Nanobody mutations against a bacterial arsenate reductase

The surface of bacterial arsenate reductase covered by this nanobody runs from a cluster of helices and connecting loops to the edge of a nearby strand. Every structure here was computed, and every effect reflects a prediction model's assessment of the interface, with nothing measured.

Target sequence: MYTLYGIKNCDTCRKARKALDSKDVPYRFHDLREDGLSADLIEHLLERIPLMTLLNKRSTTWRNLDALNKDDIDANSARSLMLEHPTLIKRPLLDTGNGFLVGYRDSDYDKLTG

Starting nanobody: EVQLVESGGGLVQPGGSLRLSCAASGFKFSIYFMSWVRQAPGKGLEWIGRIAAFGAAKYNPSLKSLVTISRDNSKNTLYLQMNSLRAEDTATYYCAREKQPGGIVTNYLELLEYWGQGTTVTVSS

Numbering is sequential along each chain, not an antibody scheme. Initially, binder K28 hydrogen-bonded to the backbone of target D71 and I73, binder F33 covered target E47 to P50, and CDR2 lay against the helices. CDR3 stretched from target P50 to the strand, where binder I104 rested on target T96 and L101. Each trial was compared with the baseline, meaning the best design up to that point.

Trial 1 combined K99R and Q100P in CDR3, and predicted affinity was far lower. Binder K99 had no stable contact, but Q100 had packed against target P50 and M52 and hydrogen-bonded through its backbone to T53. Proline may have distorted that arrangement, although the mutant could not be placed reliably and neither mutation was tested alone.

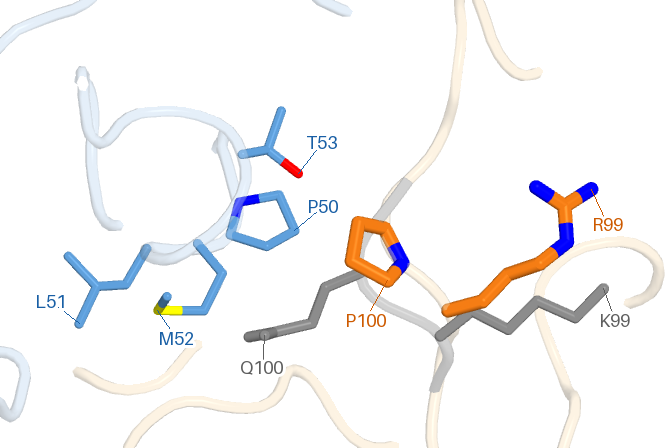
Q100P and K99R near target P50 to T53, with old side chains gray, new ones orange and target residues blue. Only one of the repeated predictions is pictured each time, with dashes for its possible hydrogen bonds; a bond that most other predictions lack is treated as absent in the text.

Trial 2 made G103A and V105I in CDR3, and the variant was predicted to bind more weakly. Binder G103 had shared a backbone hydrogen bond with target F100, while V105 only grazed target N98. The strand edge may need glycine's flexibility, but there was no dependable pose to check this against.

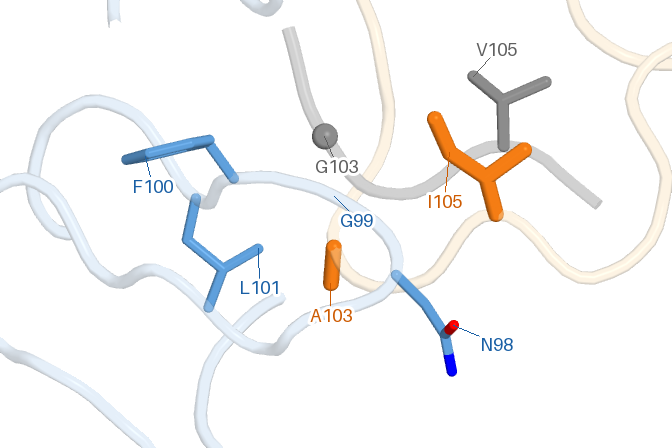
G103A and V105I beside target N98 to L101.

Trial 3, A53H in CDR2, gave higher predicted affinity and became the baseline. Alanine had scarcely reached target A75. Histidine lay against target L46, P50, L51 and A75 and hydrogen-bonded to the backbones of L46 and L51. Its ring probably suited this spot by filling nonpolar space while offering nitrogens to exposed backbone.

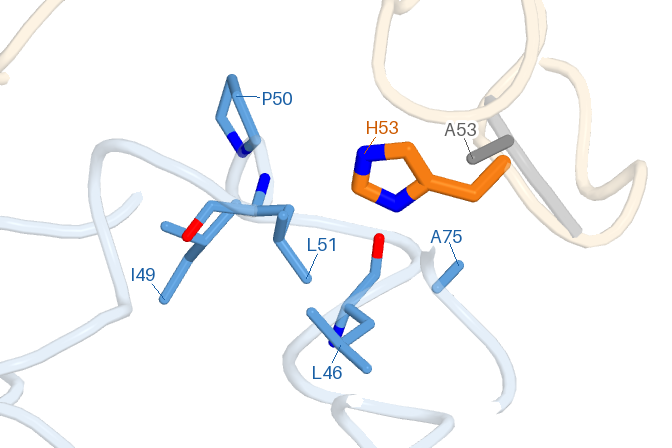
A53H among target L46, P50, L51 and A75.

Trial 4 paired H53S with Q100N, and predicted affinity was lower. Serine lost histidine's hydrogen bonds and merely brushed target A75. Asparagine, one carbon shorter than glutamine, kept only marginal contact with target P50, M52 and T53. Both side chains seemed too short.

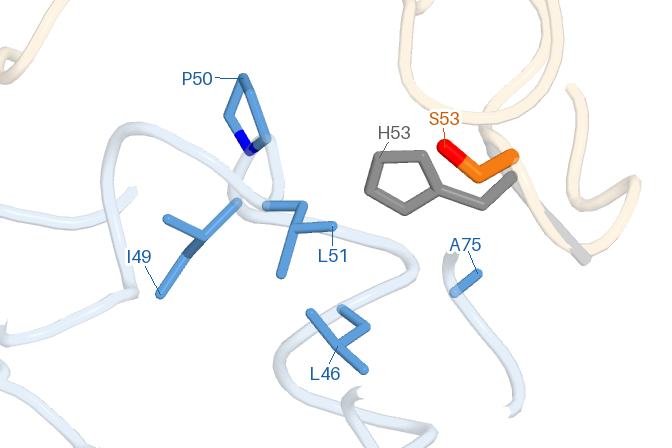
H53S with target L46, P50, L51 and A75.

Trial 5 introduced S30A in CDR1, which was predicted to bind more weakly. Serine had lightly touched target D74, and alanine made no lasting contact. The hydroxyl may be useful beside this polar loop, though so faint a contact explains little.

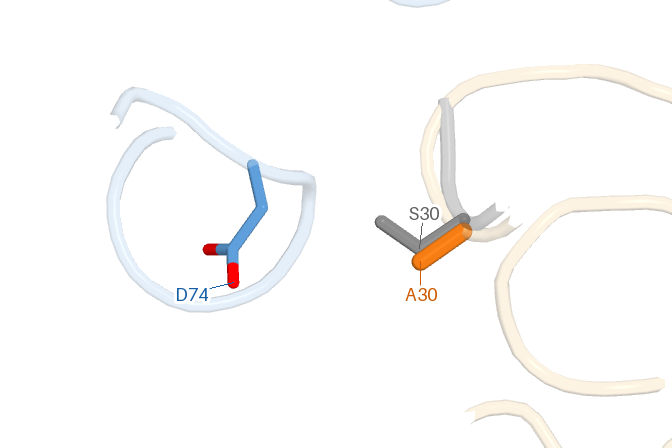
S30A beside target D74.

Trial 6 made A52V and H53I in CDR2, lowering predicted affinity. Valine sat on target E47 as alanine had, but binder A56 lost its contact there. Isoleucine packed against target L51 and A75 without histidine's hydrogen bonds. Nonpolar bulk alone may therefore be insufficient at 53, though valine could share the blame.

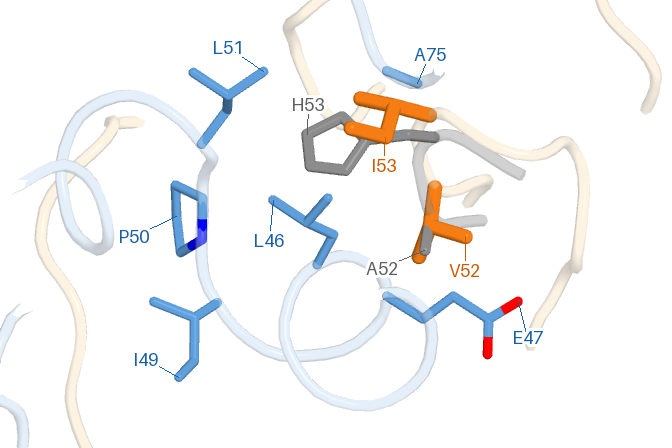
H53I and A52V near target E47, L51 and A75.

Trial 7 combined I31L in CDR1 with V105Y in CDR3. The pair was predicted to bind more tightly, and both were carried forward. Leucine kept contact with target M52 and D74 but left L51, while tyrosine, like valine, only skimmed target N98. Binder S30 gained a hydrogen bond to the backbone of target A75, and binder H53 lost its bond to target L46.

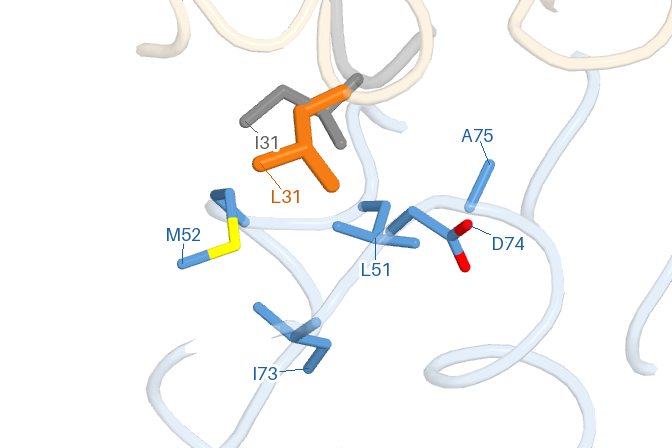
I31L near target L51, M52 and D74.

Trial 8 applied L31I with Y105 retained, and predicted affinity was far lower. Isoleucine regained target L51 and binder H53 recovered its second hydrogen bond, but the bond from binder S30 disappeared. This isolated a preference for leucine over isoleucine, perhaps because branching next to the backbone seated CDR1 less favorably.

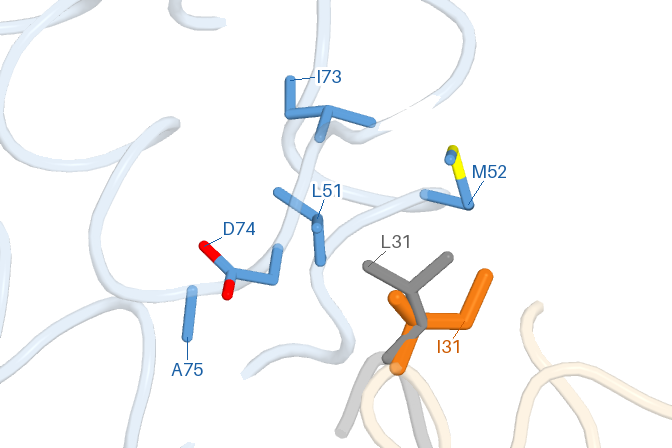
L31I with target L51, M52, D74 and A75.

Trial 9 brought together L31Y and Q100P, giving much weaker predicted binding. Tyrosine retained only target M52, and proline lost glutamine's contacts with target P50, M52 and T53. Binder K28 and S30 also lost their hydrogen bonds, suggesting a wider shift that either mutation could have caused.

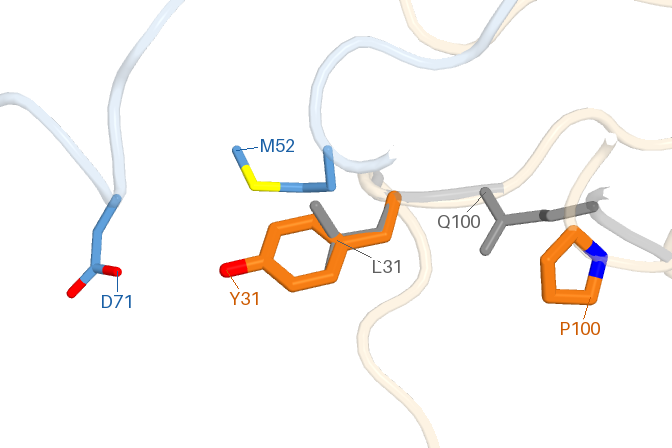
L31Y and Q100P near target M52 and D71, with the old binder laid onto the new pose.

Trial 10 made S30K and Q100N, and predicted affinity came out lower. Lysine leaned on target D74 in place of serine's hydrogen bond to target A75. Asparagine kept target P50 and the backbone bond to T53 but no longer packed against M52. Either loss could have mattered.

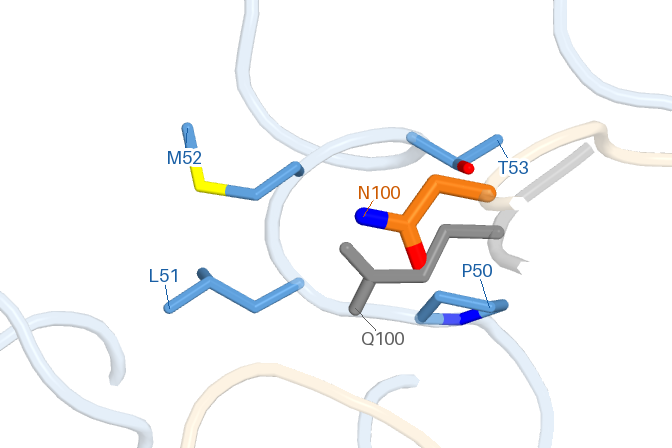
Q100N alongside target P50 to T53.

Trial 11 paired L31A with Y108W in CDR3. Predicted affinity was about the same, so the baseline stayed. Alanine gave up leucine's packing against target M52 and D74, and neither aromatic at 108 engaged the target consistently. Binder G103 lost its strand hydrogen bond, while binder K28 exchanged its hydrogen bonds for a possibly compensating salt bridge with target D72. Leucine's packing thus appeared dispensable in this combination.

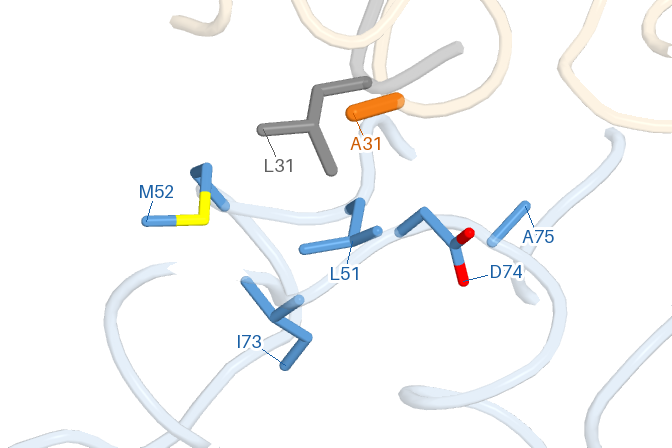
L31A near target L51, M52, I73 and D74.

Trial 12, F33D in CDR1, was predicted to bind far more weakly. Phenylalanine had spread across target E47, R48, I49 and P50, whereas the mutant had no trustworthy placement. Aspartate removed a broad packing face and probably put negative charge near target E47.

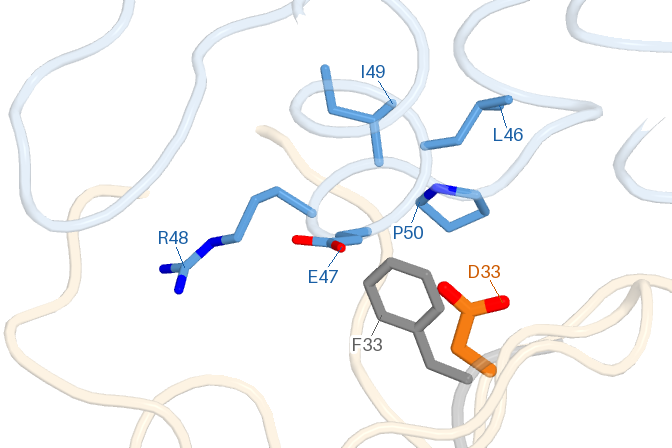
F33D beside target E47 to P50.

Trial 13 introduced R50Y in CDR2, and predicted affinity fell. Arginine had just brushed target R48, and tyrosine only grazed target E47 and R48. These marginal contacts do not explain the decline.

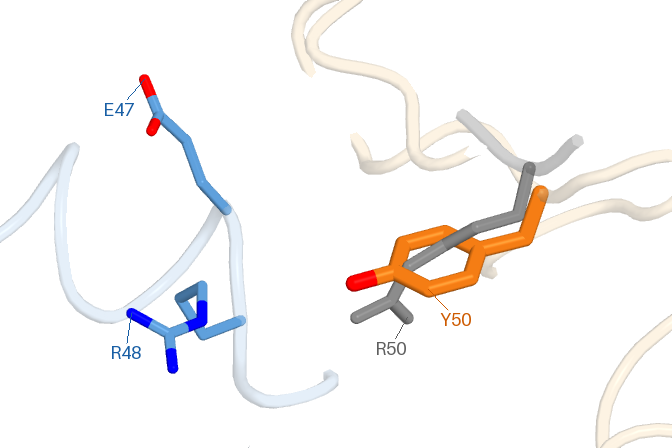
R50Y near target E47 and R48.

Trial 14 made A56R in CDR2, with lower predicted affinity as the result. Both side chains packed against target E47, but arginine also brought its positive charge close to target R48. Repulsion plausibly outweighed any attraction to the glutamate.

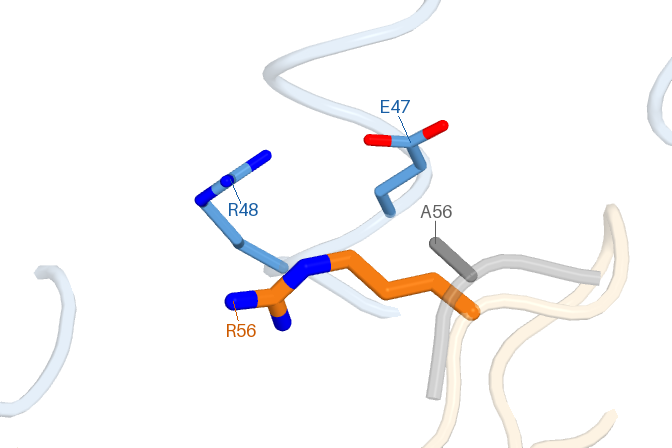
A56R beside target E47 and R48.

Trial 15, P101T in CDR3, was predicted to bind more tightly and joined the baseline. Proline had been making only light contact with target T53, whereas threonine hydrogen-bonded to it through its backbone. Proline had managed such a bond in the starting design, so removing its ring probably just let the loop settle better.

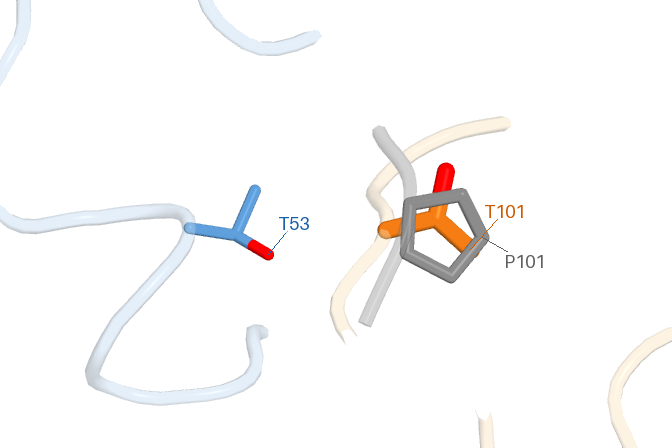
P101T next to target T53.

Trial 16 combined F54L in CDR2 with G102S in CDR3. Predicted affinity was higher, and both were kept. Leucine held target A75 and N76 while giving up R79, and serine packed against target V102, which glycine had hardly touched. Binder H53 regained target A75, although binder S30 lost its hydrogen bond there. The added strand contact may have helped, but the two effects were not separated.

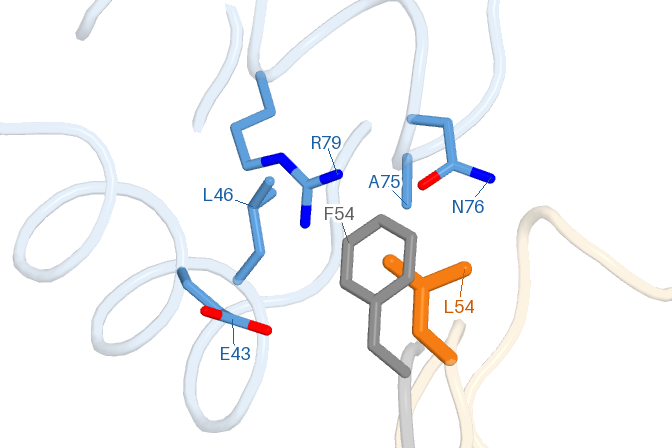
F54L near target A75, N76 and R79.

Trial 17 made L31Y and A52G, and the variant was predicted to bind far more weakly. Leucine's contacts had become faint, while tyrosine packed against target M52 and I73 and hydrogen-bonded to the latter's backbone. However, glycine lost alanine's contact with target E47, and binder Q100 lost its hold on target M52 and T53. The large ring may have gained its contacts at CDR3's expense.

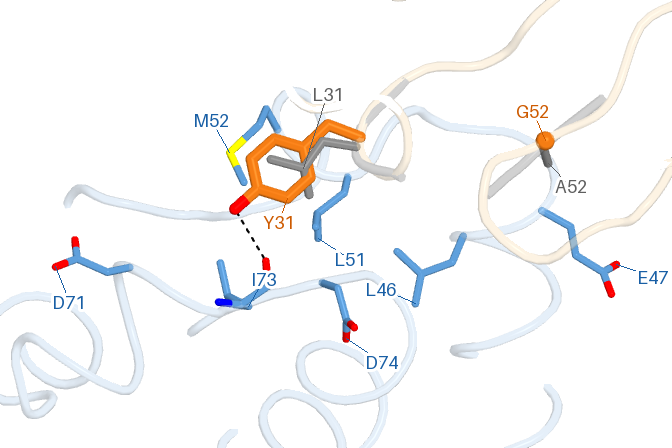
L31Y and A52G with target E47, M52 and I73.

The best design came from trial 16 and carried I31L, A53H, F54L, P101T, G102S and V105Y. Its predicted affinity was far higher than the start's, and its interface was modelled with confidence.

Final nanobody: EVQLVESGGGLVQPGGSLRLSCAASGFKFSLYFMSWVRQAPGKGLEWIGRIAHLGAAKYNPSLKSLVTISRDNSKNTLYLQMNSLRAEDTATYYCAREKQTSGIYTNYLELLEYWGQGTTVTVSS

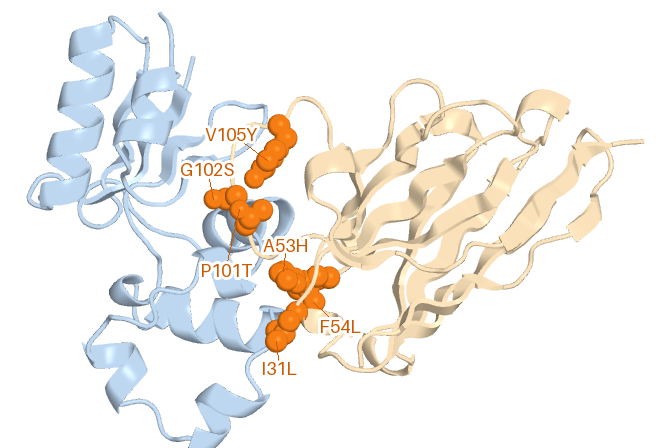
The final complex, with the target pale blue, the binder pale orange and side chains that differ from the start as orange spheres.

On the helical side, the predictions favored an aromatic at binder position 33 over target E47 to P50, and histidine at 53, combining packing with a hydrogen bond to the backbone of target L51. The best binder kept alanines at 52 and 56 against target E47, serine at 30, and leucine at 54 against target A75 and N76. Leucine beat isoleucine at 31. In CDR3, the favored arrangement had binder Q100 reaching target M52, the backbones of Q100 and T101 bonding to target T53, and small S102, flexible G103 and nonpolar I104 lining the target's strand.

The predictions argued against aspartate at binder position 33, arginine at 56, tyrosine at 50 and alanine at 30. Tyrosine at 31, serine or isoleucine at 53, proline or asparagine at 100 and alanine at 103 also looked unfavorable, though each appeared only alongside a second mutation.